# Fitting a helical minibinder to a Spirochaetota cupin

The starting design was a helical minibinder of 66 residues, modelled against a cupin from Spirochaetota. All structures and binding effects described here were computed rather than measured.

Target sequence: MVESKQFDGDGLHLVYDQGEWVIGIKNYKKANDISTLRTLERHNETDESFVLLTGACTLLCYDDTLPFASAVELVAMQEHTVYTIPKGIWHTTIMVPGAKMILIERSGTSMENSELYDLNASVIEKIQAEIR

Starting binder: RRLAVDDMDKVLPPLELALFVYLIQKYRAGRASPSDREEIRSKREAFGSGLSEDEFADRVLAYGER

A model of the two together, with the target as the first chain:
Amino acid sequence: MVESKQFDGDGLHLVYDQGEWVIGIKNYKKANDISTLRTLERHNETDESFVLLTGACTLLCYDDTLPFASAVELVAMQEHTVYTIPKGIWHTTIMVPGAKMILIERSGTSMENSELYDLNASVIEKIQAEIR
Amino acid sequence: RRLAVDDMDKVLPPLELALFVYLIQKYRAGRASPSDREEIRSKREAFGSGLSEDEFADRVLAYGER
């Protein structure tokens, strides 16, 4: 029959995890705040789709296979719009308090098929200046 | 010997370099902030000795298309 799920806690909670993909509710948590920016991540076996429901989120994307002029994108998300970050793209979701969004990705995503990119202080400062 | 624009990838990490090219694109679009201008000035001193700001921006944009 019809199932309905809500989540009002901090961070990501999977509300559907029964098939080839998962659906999560991703709420703000401190680790997604611009003030705590430390890393980018990439998932090598899944695209990630996001829909902003309320609040604000900036998507930072970096494709290290493109020319420098095309390698970086900062997207101020609009509500009710589907944004898809392709597999293999370095990214982070920079959220403000109160932000809520839907996340969709393939099942089985873990650190075994994902990578972290440690940002240096100079890069962090530039991103912080760009978003503020 | 001073560094040139073509030497940026020998000193800067790739992401930092990509962000700098992004900054120059903002500058050319008339959207550079004061902190963007300061970063451009600093990088010009390091990699663009003898170039005007516009000449430096031209070289960086050309470099970024490779």
């Amino acid at each position: 029959m019809v199932e309905s799920k809500q989540f009002d806690g901090d961070g990501l909670h999977l509300v559907y995890d029964q098939g080839e993909w998962v659906i999560g509710i991703k709420n703000y948590k401190k680790a997604n705040d611009i003030s705590t920016l430390r890393t980018l991540e990439r998932h090598n076996e899944t695209d990630e789709s996001f829909v902003l429901l309320t609040g604000a989120c900036t998507l930072l994307c970096y494709d290290d296979t493109l020319p420098f002029a095309s390698a970086v994108e900062l997207v101020a998300m609009q509500e009710h719009t589907v944004y898809t970050i392709p597999k293999g793209i370095w990214h982070t979701t920079i959220m403000v308090p109160g932000a809520k969004m839907i996340l969709i990705e393939r099942s089985g995503t873990s650190m075994e098929n994902s990578e972290l990119y440690d940002l240096n202080a100079s890069v962090i400062e530039k991103i912080q200046a760009e978003i503020r | 010997r001073r560094l040139a624009v073509d030497d940026m990838d020998k000193v800067l990490p790739p992401l930092e370099l990509a962000l700098f090219v992004y900054l120059i694109q903002k500058y050319r679009a008339g959207r550079a902030s004061p902190s963007d201008r300061e970063e451009i000035r600093s990088k010009r001193e390091a990699f663009g000795s003898g170039l005007s700001e516009d000449e430096f921006a031209d070289r960086v944009l050309a470099y970024g298309e490779r």

The binder's second helix lay across a target helix, some neighboring strands and a loop. Binder L15 and L19 rested on V123 in the target helix, while L17 and V21 met F68 in the target loop. The binder's fourth helix reached that loop too, and binder E16, E39 and K26 formed salt bridges with target K126 and E130.

Each round made a few swaps in the incumbent, the best design so far, and was judged against it. Swaps always name binder residues.

## The second helix and the nonpolar patch

Round 1 combined L15W, L19K and Y22H. Both leucines had touched target V123, L15 also met Y62 and Y117, and the tyrosine lay against target L74 and E130. In this model, the swaps left the binder far worse at binding. No reliable pose emerged. A bulky ring and a charge may both have been awkward on this nonpolar surface.

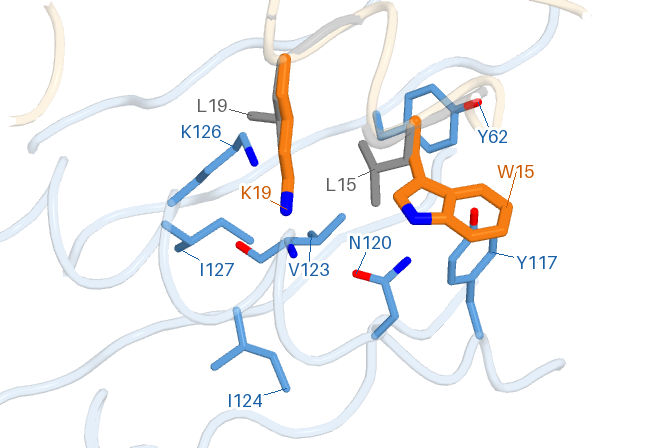
L15W and L19K overlaid on the earlier pose near target Y62, Y117 and V123, with old side chains gray, new ones orange and target residues blue. In every panel, a dashed line is a polar contact in that particular model; some don't hold up in repeat predictions, and the text doesn't count them.

Round 2 tried P14V, L19Y and V21L. P14 had grazed target Y62 and F68, L19 sat on V123, and V21 met F68 and A69. With these swaps, the binder was predicted to bind much less tightly. Y19 reached target V72, K126 and I127, but the pose shifted and binder Y63 lost F68. The larger side chains may have pushed the helix out of place.

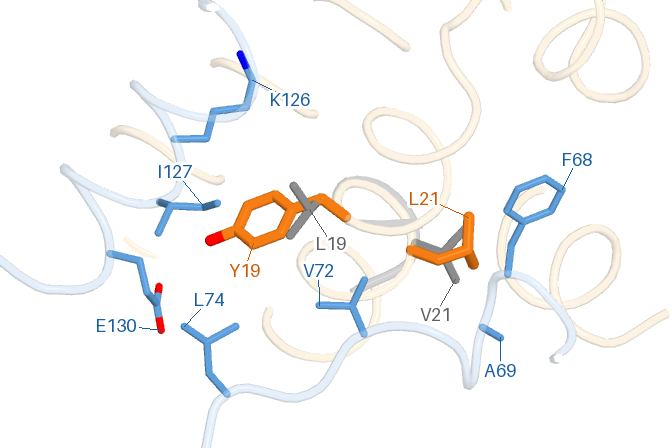
L19Y and V21L with target F68, A69, V72, K126 and I127.

Round 3 brought P14V, A18I and R66E. All three old residues had brushed target F68, with A18 also near Y62, A71 and V72. The target was expected to find this variant a far looser partner. I18 packed against target Y62, F68 and V72, but binder V21 lost F68 and Y22 lost L74, suggesting that the added bulk displaced useful contacts.

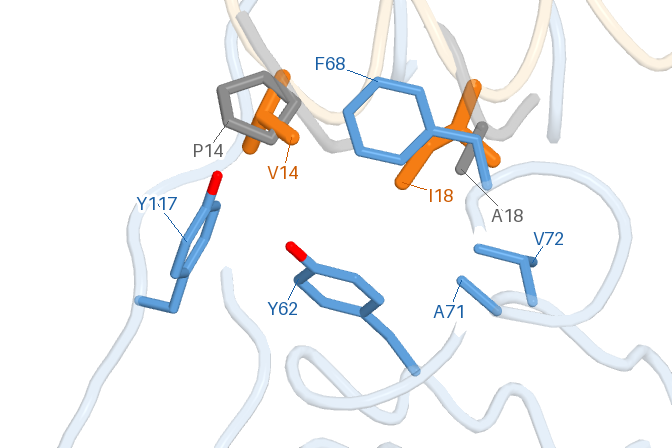
A18I and P14V beside target Y62, F68, A71 and V72.

## Around the target's F68 loop

Round 4 paired P14G with E65K. The proline had skimmed target Y62 and F68, and the glutamate P67 and A69. Following the swaps, predicted binding was reduced. Both positions stayed marginal, and binder E39 lost its salt bridge to target K126. Glycine may have loosened the helix, though the contacts gave no clear cause.

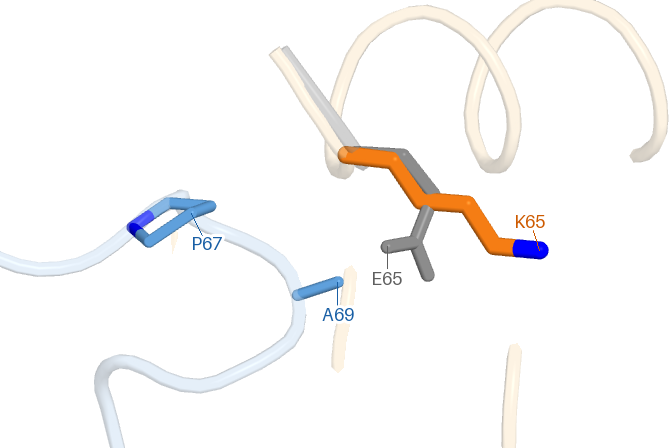
E65K near target P67 and A69.

Round 5 made Q25V and G64A. Q25 had hydrogen-bonded to the backbone of target A69, and G64 had bonded backbone to backbone with F68 and A69. Our calculations indicated that the pair strongly disfavored complex formation. Valine made no lasting contact, and A64 pressed against the loop but kept only the A69 bond. The lost hydrogen bonds probably outweighed the new packing.

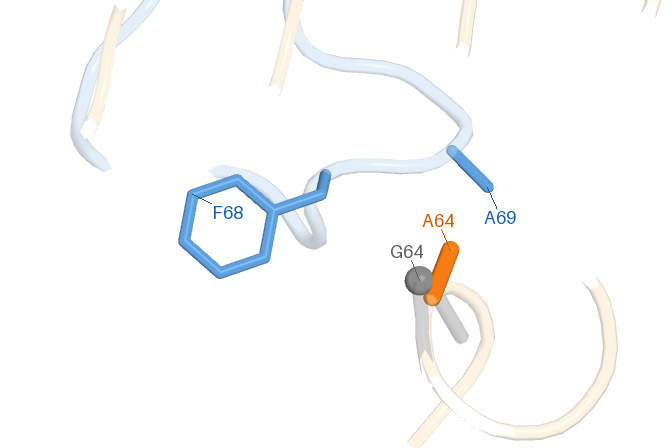
G64A against target F68 and A69.

## Along the second helix

Round 6 introduced V11P, L17M and L19F. V11 had no lasting target contact, L17 touched target F68, and L19 touched V123. The modelled binder came out much worse at binding. M17 kept F68, and F19 spread across target L60, V72, V123 and I127. Those contacts did not explain the loss, although proline may have disturbed the first helix.

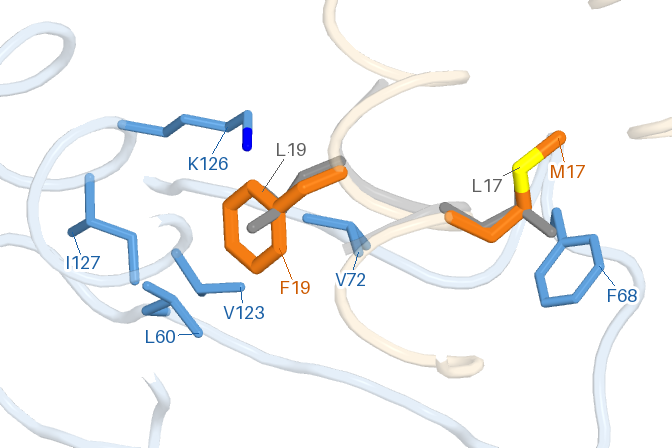
L19F and L17M with target L60, F68, V72, V123 and I127.

Round 7 tested L19E, Y22I and E65K, replacing residues that lay on target V123, against L74 and E130, and near P67 and A69, respectively. With these changes, predicted binding was far weaker. The binder found no dependable placement. As in round 1, a charge at position 19 was a plausible culprit, since shedding water to face nonpolar side chains is costly.

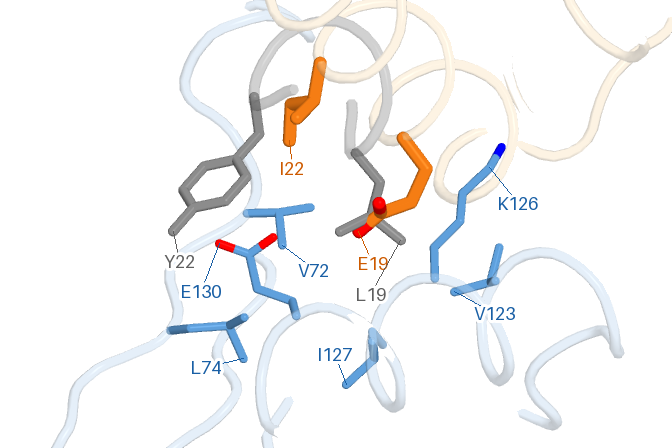
L19E and Y22I overlaid near target L74, V123 and E130.

Round 8 combined A18S, E39S and R66N. A18 had lightly touched the patch around target Y62, E39 had a salt bridge to K126, and R66 skimmed P67 and F68. The target was predicted to find this a looser partner. S39 hydrogen-bonded to K126, N66 gained a backbone bond to F68, and S18 still made little contact. The new bonds perhaps failed to repay the lost charge pair.

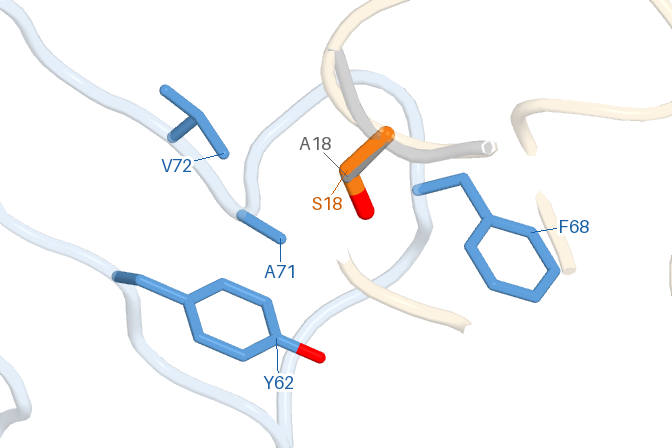
A18S beside target Y62, F68, A71 and V72.

Round 9 paired A18L, at the alanine grazing target Y62, F68, A71 and V72, with G64N, at the glycine bonded to the target loop. Following these swaps, computed binding fell sharply. No convincing pose was found. Both swaps enlarged a small residue close to the target, so crowding seemed likely.

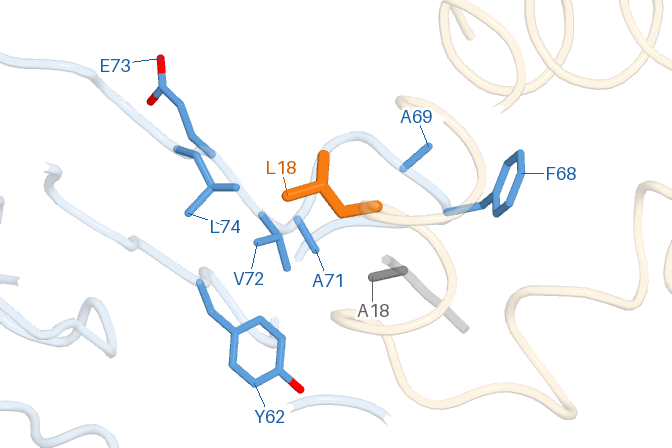
A18L overlaid near target Y62, F68, A71 and V72.

## The rim of the interface

Round 10 tried L17M, K26P and E65L. L17 had rested on target F68, K26 had a salt bridge to E130, and E65 brushed P67 and A69. The calculations weighed heavily against complex formation. M17 kept F68 and L65 met A69, but P26 and binder Y22 both lost contact with E130. Proline removed the charge and probably strained the helix.

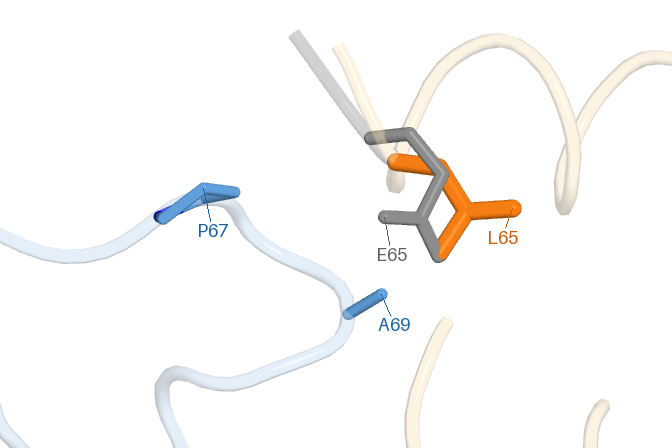
E65L near target P67 and A69.

Round 11 made L15W and R66F. The leucine had nestled among target Y62, Y117 and V123, while the arginine only skimmed P67 and F68. In this model, the binder became far worse at binding. Again a variant containing L15W had no trustworthy pose, suggesting that tryptophan was too large for that spot.

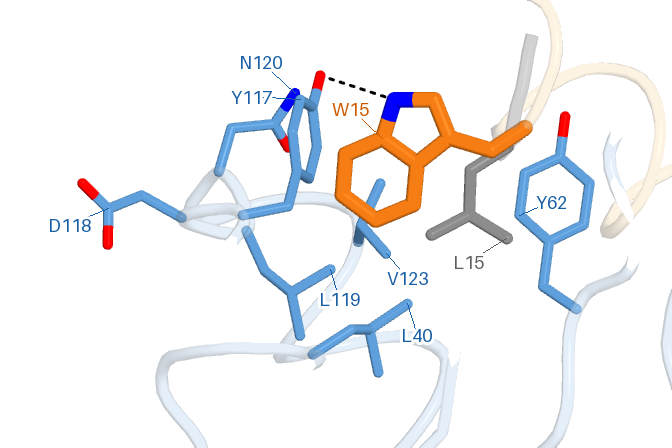
L15W overlaid among target L40, Y62, Y117 and V123.

Round 12 paired Y63F with E65A. The tyrosine had leaned on target F68, and the glutamate grazed P67 and A69. With these swaps, the binder was predicted to bind more tightly, and it became the incumbent. F63 kept F68, binder D9 joined it there, and binder E16 lost its packing on V123. Shedding a hydroxyl and a charge without adding bulk may have suited this nonpolar loop, but neither swap was tested alone.

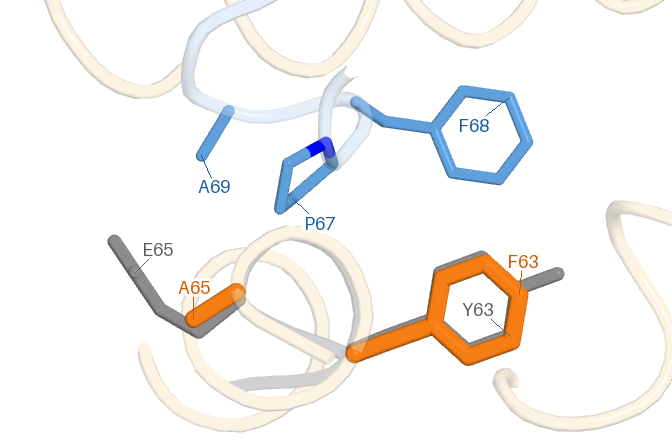
E65A and Y63F with target P67, F68 and A69.

## The nonpolar face opposite F68

Round 13 added P14S, L17N and V21F to the new incumbent. P14 had brushed target Y62 and F68, while L17 and V21 both sat against F68. The target was expected to find the result a much looser partner. No credible pose emerged. Asparagine offered an aromatic ring little nonpolar surface, and phenylalanine may have crowded the loop.

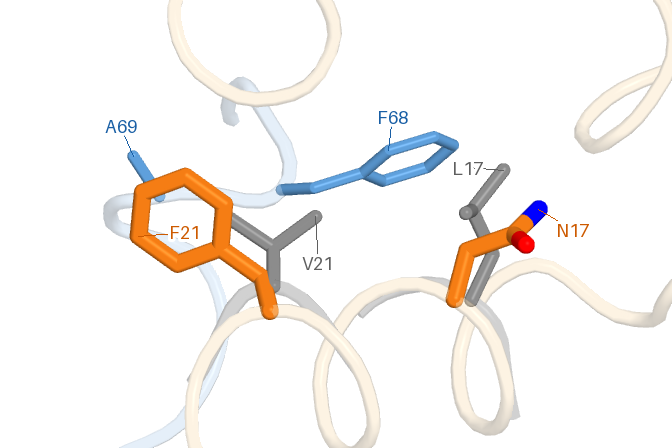
V21F and L17N overlaid near target F68 and A69.

Round 14 combined A18I and A65L, enlarging alanines that lay lightly against the target's Y62 patch and its P67 and A69, respectively. Following the swaps, predicted binding was greatly reduced. I18 filled in against target Y62, F68, A71 and V72, but binder D9 and V21 lost F68, and Y22 lost L74. The echo of round 3 suggested that isoleucine wedged the helix away from its seat.

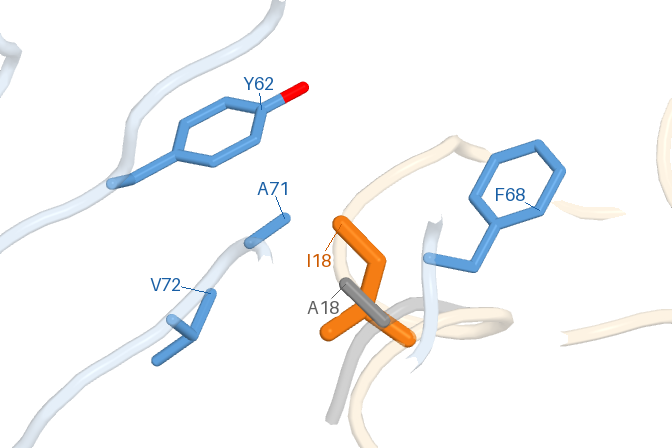
A18I against target Y62, F68, A71 and V72.

Round 15 tried A18T, at the same lightly touching alanine, with D36T, at an aspartate close to the like-charged target E130. Our calculations indicated that the pair disfavored complex formation. T18 packed on target Y62, A71 and V72, and T36 hydrogen-bonded to E130. These apparent gains left the loss unexplained, though threonine suits a helix less well than alanine does.

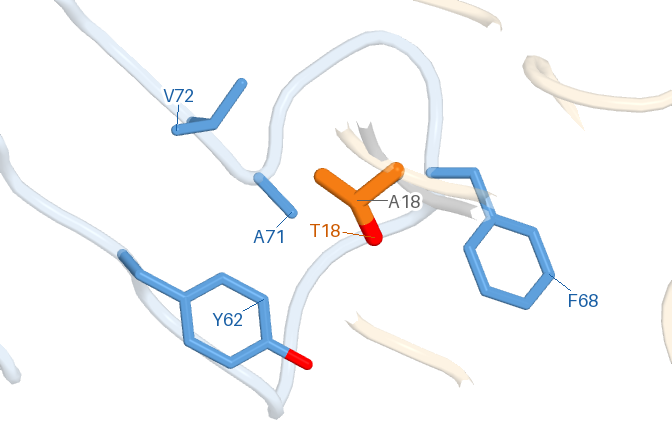
A18T beside target Y62, F68, A71 and V72.

## The charged patch and its surroundings

Round 16 brought A4G, Y22R and L23S. A4 had no lasting target contact, Y22 touched target L74 and hydrogen-bonded to E130, and L23 grazed E130. In this model, the swaps left the binder better at binding, and all three passed into the incumbent. R22 kept L74 and formed a salt bridge with E130, while S23 hydrogen-bonded to K126. Binder L19 gained V72 and K126, and D36 no longer sat close to E130. Better charge matching was the likely benefit, though no single swap could be credited.

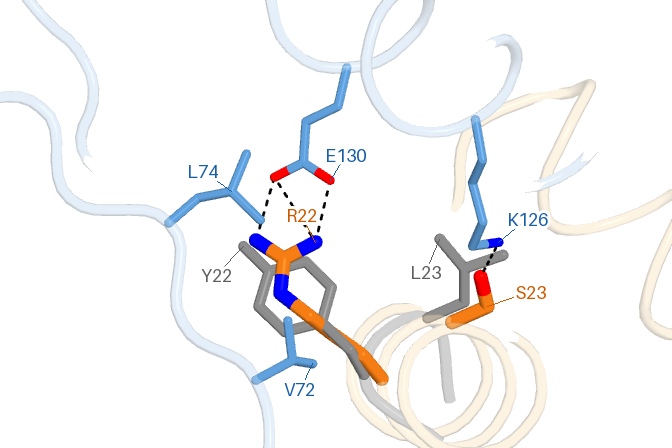
Y22R and L23S with target V72, L74, K126 and E130.

Round 17 made V21P, R22I and G64M. V21 had met target F68 and A69, R22 held L74 and E130, and G64 bonded to the loop backbone. With these swaps, the binder was predicted to bind far less tightly. M64 kept the backbone bonds, but P21 lost F68, I22 could not form the salt bridge, and binder D36 again approached E130. Poorer charge pairing and a proline in mid-helix probably both contributed.

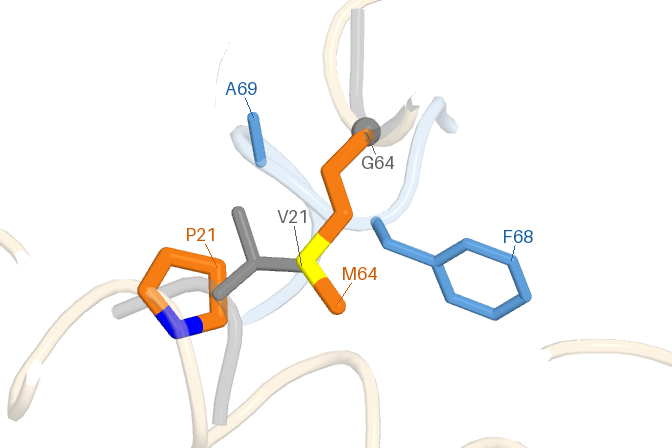
G64M and V21P against target F68 and A69.

Round 18 tested R37I and S49P, at positions with no lasting target contact. The target was expected to find this an essentially unchanged partner, and the incumbent stayed. Neither new residue engaged the target, which probably explained the indifference.

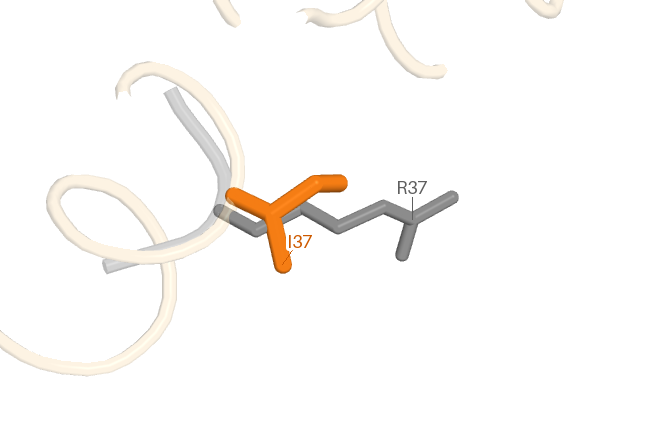
R37I, with no target residue close enough to be drawn.

## What this target wants

The best design came from round 16 and carried A4G, Y22R, L23S, Y63F and E65A. Its modelled interface was confident, and its predicted binding was far better than that of the start.

Final binder: RRLGVDDMDKVLPPLELALFVRSIQKYRAGRASPSDREEIRSKREAFGSGLSEDEFADRVLAFGAR

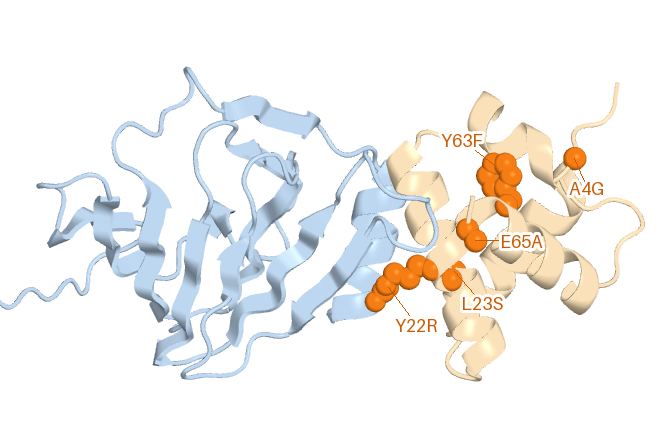
The final complex, with the target pale blue, the binder pale orange and side chains that differ from the start as orange spheres.

Because swaps always came in groups, the lessons for individual positions are inferences. The predictions favored a nonpolar core of modest side chains: binder L15 and L19 on the patch around target V72 and V123, and binder L17, A18, V21 and F63 around target F68. At the target loop, they favored glycine at binder position 64 and glutamine at 25 for hydrogen bonds to its backbone, with a small alanine at 65.

Along the target helix, the predictions favored complementary polar groups. Binder R22 and K26 paired with target E130, binder D36, E39 and S23 met K126, and binder E16 hydrogen-bonded to N120 and S122.

They disfavored designs with large rings at binder positions 15, 19 or 21, a charge at 19, anything bigger than alanine at 18 or glycine at 64, replacements for P14, or new prolines within helices. Extra contacts often came with weaker predicted binding, so a side chain that fits without displacing its neighbors looks the better choice.